Scientist: The target is a DUF3006 domain-containing protein from Oscillospiraceae, possibly just one domain of it: MPEHNGKAGFVMTMILDRFEGDYAVLEISDETGSVLYKNLPADWLPEDAAEGDVLVKAEGRYAIDSYETEKRRAAAAEKLRAVQGEA

The starting nanobody, numbered sequentially along its chain, is: QVQLVESGGGLVRTGGSLRLSCAASGSDIRFGRFKWYRQAPGLQREWIATIYLSGEVVYASSVEGRFTGSRENEETVYLYLNNLEPEDTAVYYCEVILKYSSLGYWGQGTQVTVSS

The predicted pose of the binder on its target:
Amino acid sequence: MPEHNGKAGFVMTMILDRFEGDYAVLEISDETGSVLYKNLPADWLPEDAAEGDVLVKAEGRYAIDSYETEKRRAAAAEKLRAVQGEA
Amino acid sequence: QVQLVESGGGLVRTGGSLRLSCAASGSDIRFGRFKWYRQAPGLQREWIATIYLSGEVVYASSVEGRFTGSRENEETVYLYLNNLEPEDTAVYYCEVILKYSSLGYWGQGTQVTVSS
Repeated sequence: MPEHNGKAGFVMTMILDRFEGDYAVLEISDETGSVLYKNLPADWLPEDAAEGDVLVKAEGRYAIDSYETEKRRAAAAEKLRAVQGEA
Repeated sequence: QVQLVESGGGLVRTGGSLRLSCAASGSDIRFGRFKWYRQAPGLQREWIATIYLSGEVVYASSVEGRFTGSRENEETVYLYLNNLEPEDTAVYYCEVILKYSSLGYWGQGTQVTVSS
């Protein structure tokens, strides 16, 4: 599976969708909008990983992309305010 | 059982500074990241900073350069408010997100009032 950071020539985005018991469910999407879900043990993620985090995998390890995480959350919040303001 | 207490709010004049504190406690609890929010009267709650377990801090653009977050340890974080203006008047809230969880806990908030 191609990883984030464009190593396979595609941009792949990994989002922590949710925790289910001892597992984490990742949403993996590409630039075309194709989405798949991957389950993996929760302890493979950084200890403070949380729902909605943008994740990257480099050298066999998962890490939080903190700036992309907060950037995406800010964009989602702005989009929500724009929709509520138009109503 | 988790308790989360904000402190350090108060009344300051325009241009002043404050240090807010957020302390979490609980037995057998693993605290992850902390987030700071504020809510001014009549407005929606606004996210202002996230302090990760590593100590890294990401800020909302509205406060970047004036506010500084820091982490003392796994249970305690600070928010330094500098160059305060009346528009910064709000109740400031802290949220802690538990490790390996989507669950978060909130404090009761600490009031910051900035006079002209």

Colleague: All structures here are computed, and every outcome is judged from those modelled interfaces rather than measured.

Scientist: What does V58D do in the first round?

Colleague: It is predicted to be strongly deleterious. The binder's Val58, in CDR2, rests against Ser66, Tyr67 and Glu70 on a target helix. Aspartate trades that nonpolar surface for a negative charge beside Glu70, which may explain why no reliable complex emerges. The starting sequence remains the working design.

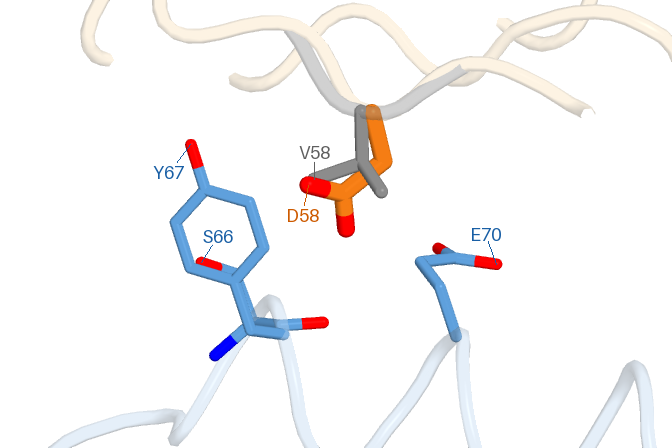
V58D beside target Ser66, Tyr67 and Glu70, with the old side chain gray, the new one orange and target residues blue. The close-ups each come from a single predicted structure, whose polar contacts are dashed; the text counts only contacts that most of the models share.

Scientist: And E56D, also in CDR2?

Colleague: It is predicted to destabilize the complex greatly, so we keep Glu56, which hydrogen-bonds to the target's Ser66. With aspartate, the binder has no dependable placement. The charge is the same but the side chain is one carbon shorter, so reach may be what matters.

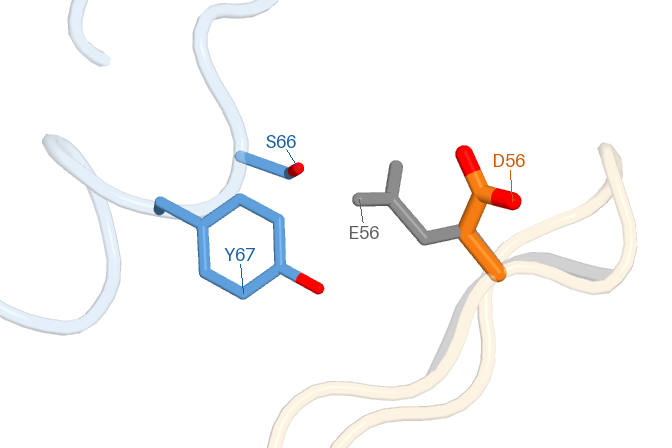
E56D with target Ser66 and Tyr67.

Scientist: What about R33I in CDR1?

Colleague: That is predicted to be highly deleterious and is dropped. The binder's Arg33 forms a salt bridge with target Asp53 and a hydrogen bond to the backbone of Asp48, although it lies near the similarly charged Arg73. Isoleucine's side chain can make neither bond, a likely reason the docking becomes uncertain.

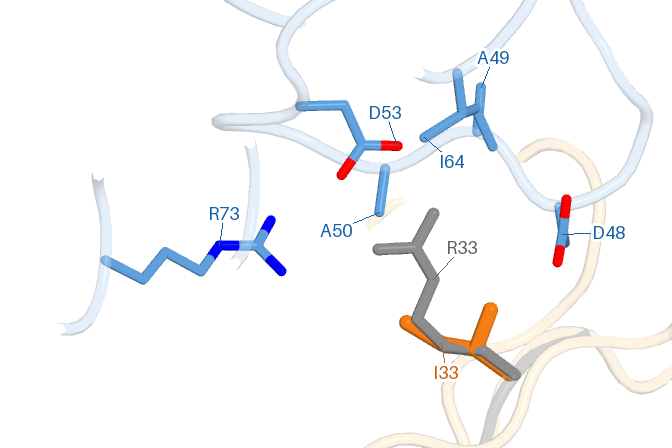
R33I with target residues including Asp48, Asp53 and Arg73.

Scientist: How does L103E in CDR3 fare?

Colleague: It is predicted to be beneficial and enters the working design. Neither leucine nor glutamate touches the target consistently here, but the neighboring binder residue, Ser102, gains a hydrogen bond to the backbone of target Glu51. The effect may be indirect, through the loop's shape, though the contacts don't establish that.

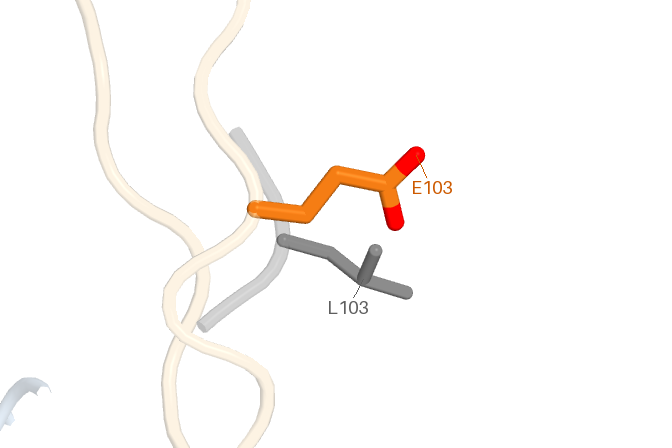
L103E, with no target residue near enough to be drawn.

Scientist: What happens with S102I next door?

Colleague: The replacement is predicted to destabilize the complex, so serine stays. Ser102 lies against the target's Ala50 and Glu51 and makes that backbone hydrogen bond. Isoleucine retains only the packing with Glu51, and a new contact between binder Leu53 and target Glu47 evidently doesn't compensate. A small polar side chain seems to suit this loop better.

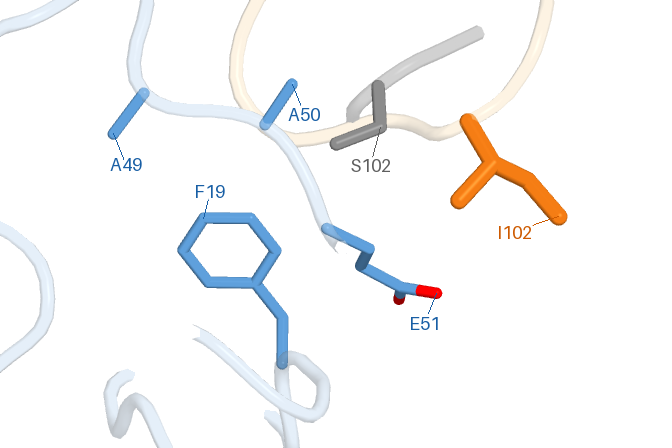
S102I with target Phe19, Ala49, Ala50 and Glu51.

Scientist: Back in CDR2, what comes of L53M?

Colleague: It is predicted to be deleterious, and we retain leucine. The binder's Leu53 leans on target Asp48 and hydrogen-bonds to it through its own backbone. Methionine preserves both interactions and also reaches Glu47, but binder Ser102 loses its bond to Glu51. Extra contact in one loop may come at a cost in another.

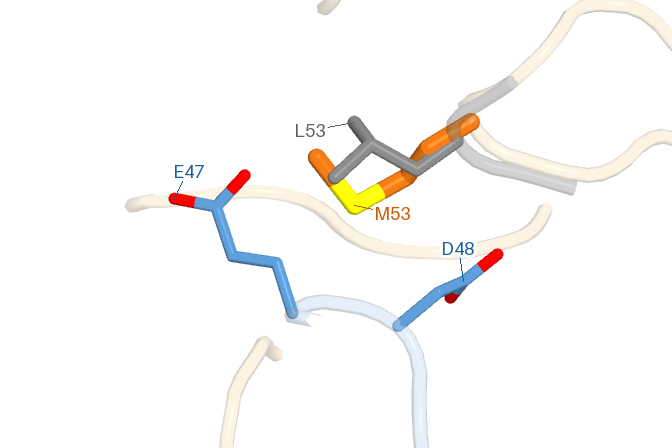
L53M with target Glu47 and Asp48.

Scientist: And K99H in CDR3?

Colleague: It is predicted to be severely destabilizing, leaving the working design unchanged. The binder's Lys99 lies along target Glu47 and forms a salt bridge with it. Histidine is shorter and mostly uncharged at neutral pH, so it probably cannot sustain that pairing, and no convincing complex is found.

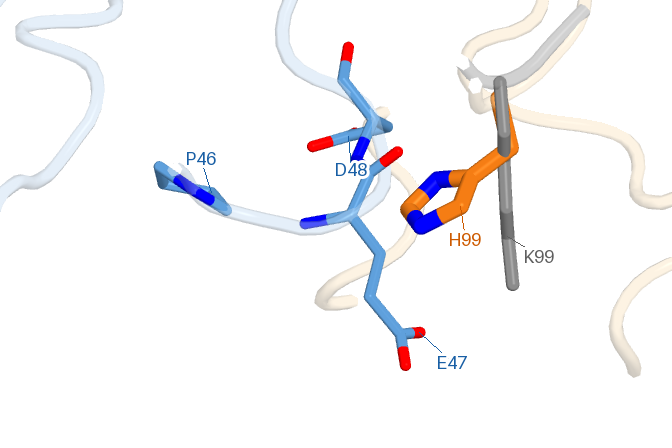
K99H with target Pro46, Glu47 and Asp48.

Scientist: What does G32E do in CDR1?

Colleague: That replacement is predicted to be strongly deleterious and is set aside. The binder's Gly32 only grazes target Asp48, and with glutamate the binding arrangement is unresolved. Added bulk and negative charge near an acidic loop could be responsible, as could losing glycine's backbone flexibility.

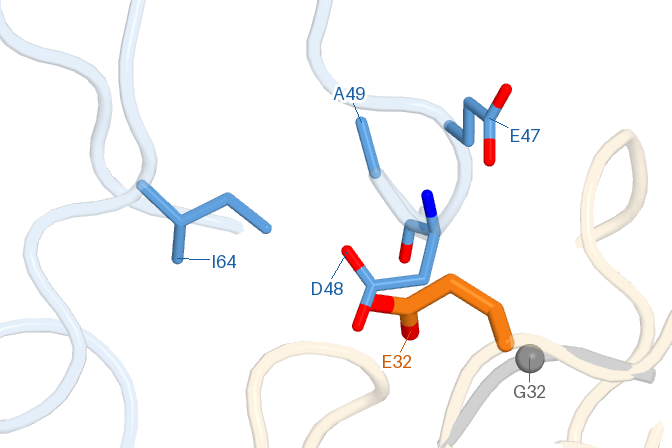
G32E with target Glu47, Asp48, Ala49 and Ile64.

Scientist: How about V58N?

Colleague: It is predicted to destabilize the complex by a wide margin, so valine stays. Asparagine gives no trustworthy placement, just as aspartate did. Since it is uncharged, repulsion cannot explain both results. More likely, the target's Ser66, Tyr67 and Glu70 favor valine's compact, nonpolar surface.

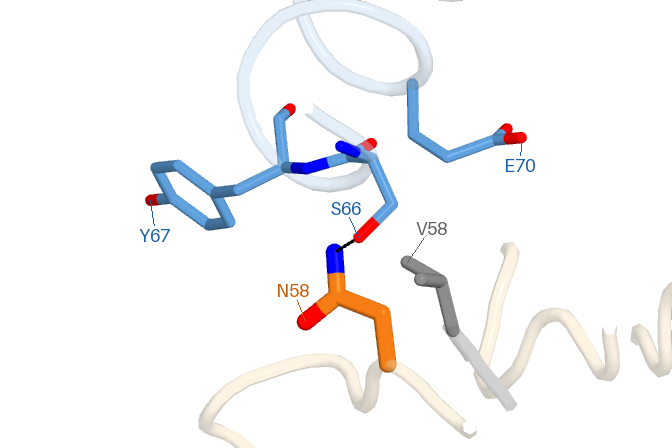
V58N with target Ser66, Tyr67 and Glu70.

Scientist: What is the outcome for S102D?

Colleague: It is predicted to be highly deleterious, and Ser102 is kept. Serine's contacts with target Ala50 and Glu51 give way to an uncertain docking. Aspartate is polar too, but it brings a negative charge toward Glu51. Together with isoleucine, this suggests the position prefers something both small and neutral.

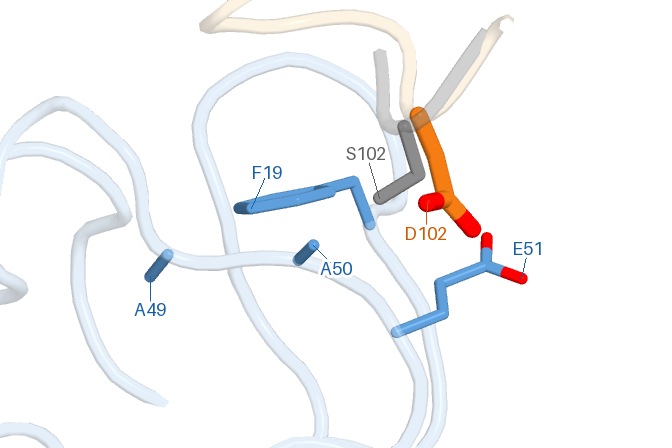
S102D with target Phe19, Ala49, Ala50 and Glu51.

Scientist: And Y100D, in the same loop?

Colleague: That is predicted to destabilize the complex sharply and isn't carried forward. The binder's Tyr100 starts out against target Glu47, but in the working design it rests on Phe19 and Ala42. Aspartate yields no credible complex, perhaps because it is too short to cover them and adds negative charge near the target's Asp43 and Glu47.

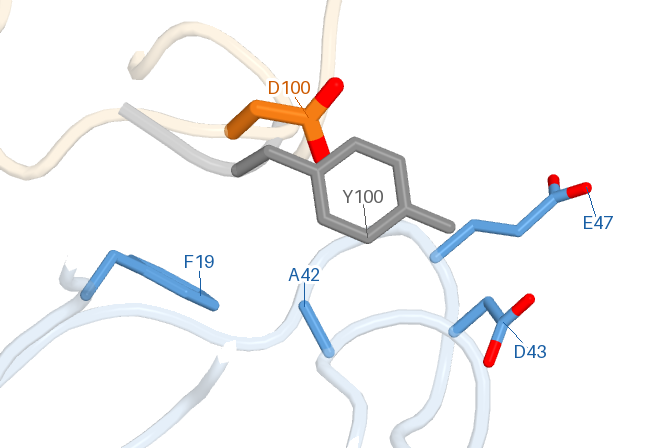
Y100D with target Phe19, Ala42, Asp43 and Glu47.

Scientist: What does R33A give?

Colleague: It is predicted to be severely deleterious, so arginine remains. Alanine cannot bond to target Asp53 or the Asp48 backbone through its side chain, and the binder finds no settled position. Because a tiny residue fares as poorly as isoleucine, the missing bonds are a better explanation than crowding.

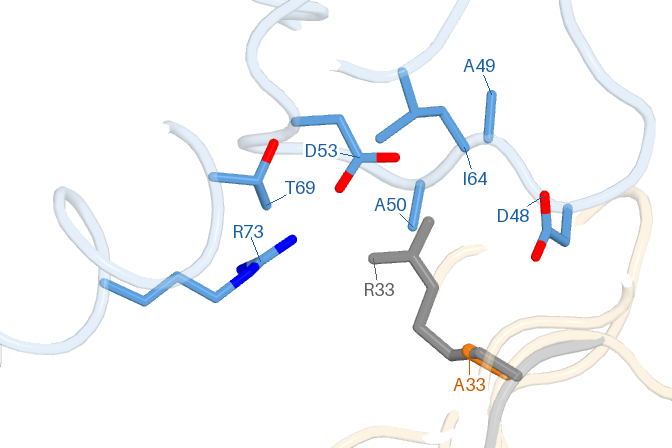
R33A with target residues including Asp48, Asp53 and Arg73.

Scientist: What about Y52G in CDR2?

Colleague: It is predicted to be greatly destabilizing, and we keep tyrosine. The binder's Tyr52 sets its ring against target Ser66 and hydrogen-bonds to Glu70. Glycine removes both features and may loosen the loop, and the resulting model is unreliable.

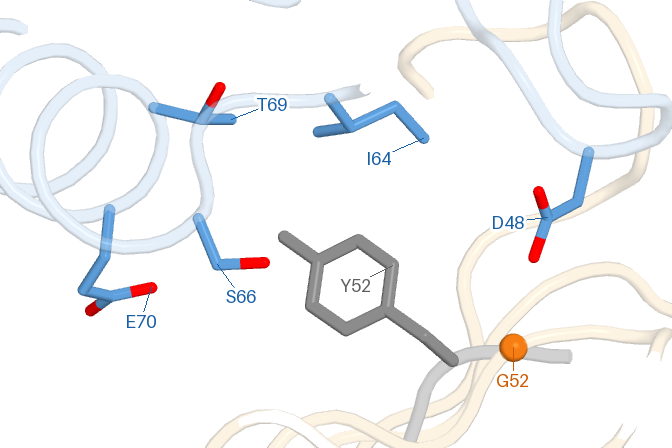
Y52G with target residues including Ile64, Ser66 and Glu70.

Scientist: And Y52S, which has a hydroxyl?

Colleague: It too is predicted to be strongly deleterious, so Tyr52 stays. Again the docking is unresolved, so a hydroxyl alone appears insufficient. The ring probably both covers target Ser66 and holds the hydroxyl far enough out to meet Glu70.

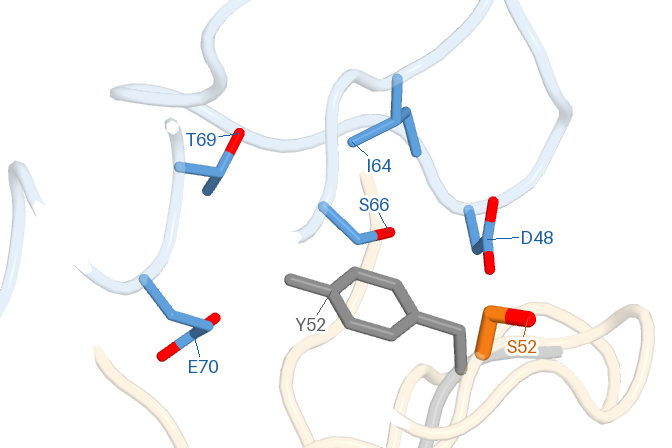
Y52S with target residues including Ile64, Ser66 and Glu70.

Scientist: How does R33Y turn out?

Colleague: It is predicted to destabilize the complex greatly and is discarded. Tyrosine is large and can donate a hydrogen bond, but it cannot form a salt bridge with target Asp53, and no dependable complex results. Isoleucine, alanine and tyrosine all lack arginine's charge, which seems to outweigh any repulsion from target Arg73.

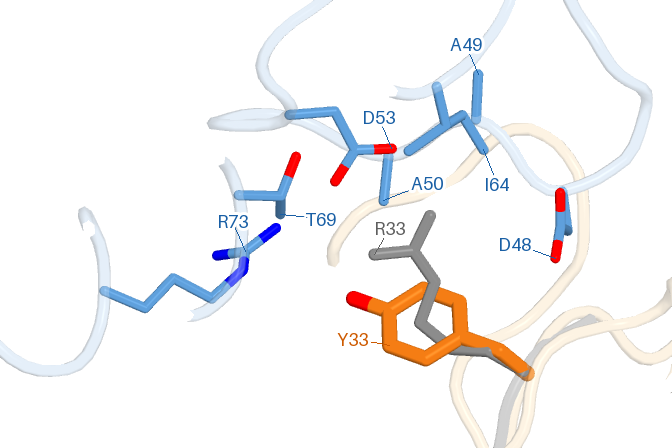
R33Y with target residues including Asp48, Asp53 and Arg73.

Scientist: What does Y100R do?

Colleague: It is predicted to stabilize the complex and joins the working design. Arginine lies against target Phe19 and Ala42 as tyrosine did, while binder Ser102 loses its hydrogen bond to Glu51, so that bond is apparently dispensable. The contacts don't explain the gain, and arginine makes no salt bridge. A long, positive side chain may simply suit these acidic surroundings, which would also fit the aspartate result.

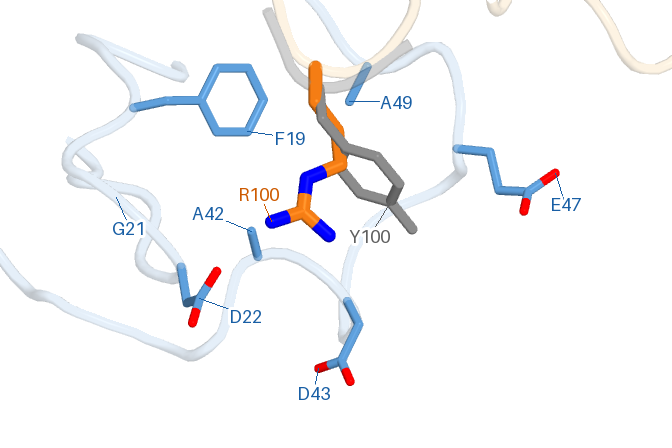
Y100R with target residues including Phe19, Ala42, Asp43 and Glu47.

Scientist: Which design is best overall?

Colleague: The one carrying L103E/Y100R. It is predicted to bind far better than the start, with moderate confidence in the modelled interface. Its sequence is: QVQLVESGGGLVRTGGSLRLSCAASGSDIRFGRFKWYRQAPGLQREWIATIYLSGEVVYASSVEGRFTGSRENEETVYLYLNNLEPEDTAVYYCEVILKRSSEGYWGQGTQVTVSS

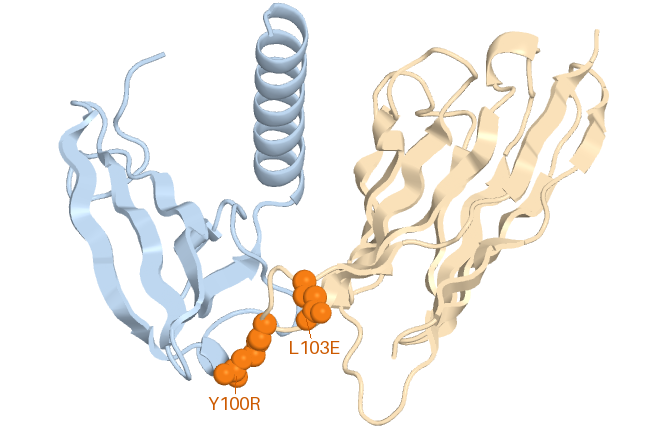
The whole final complex, with the target pale blue, the binder pale orange and side chains that differ from the start as orange spheres.

Scientist: So what does this target want from a binder?

Colleague: The predictions favor long, positive side chains facing its acidic loop: binder Arg33 for target Asp53 and the Asp48 backbone, and binder Lys99 for target Glu47. They also favor arginine at binder position 100, over target Phe19 and Ala42.

Along the target helix bearing Ser66 and Glu70, they favor aromatic Tyr52, nonpolar Val58 and the reach of Glu56 on the binder. Its Trp47 and Thr50 also meet Glu70, and its Gln44 bonds to target Arg81, though those positions are untested.

Elsewhere on the binder, the predictions favor small, neutral Gly32 and Ser102, leucine over methionine at 53, and glutamate at 103, away from direct contact. They argue against shortening the side chains that reach the target, removing the charges at 33 and 99, or placing acidic residues at 32, 58, 100 or 102.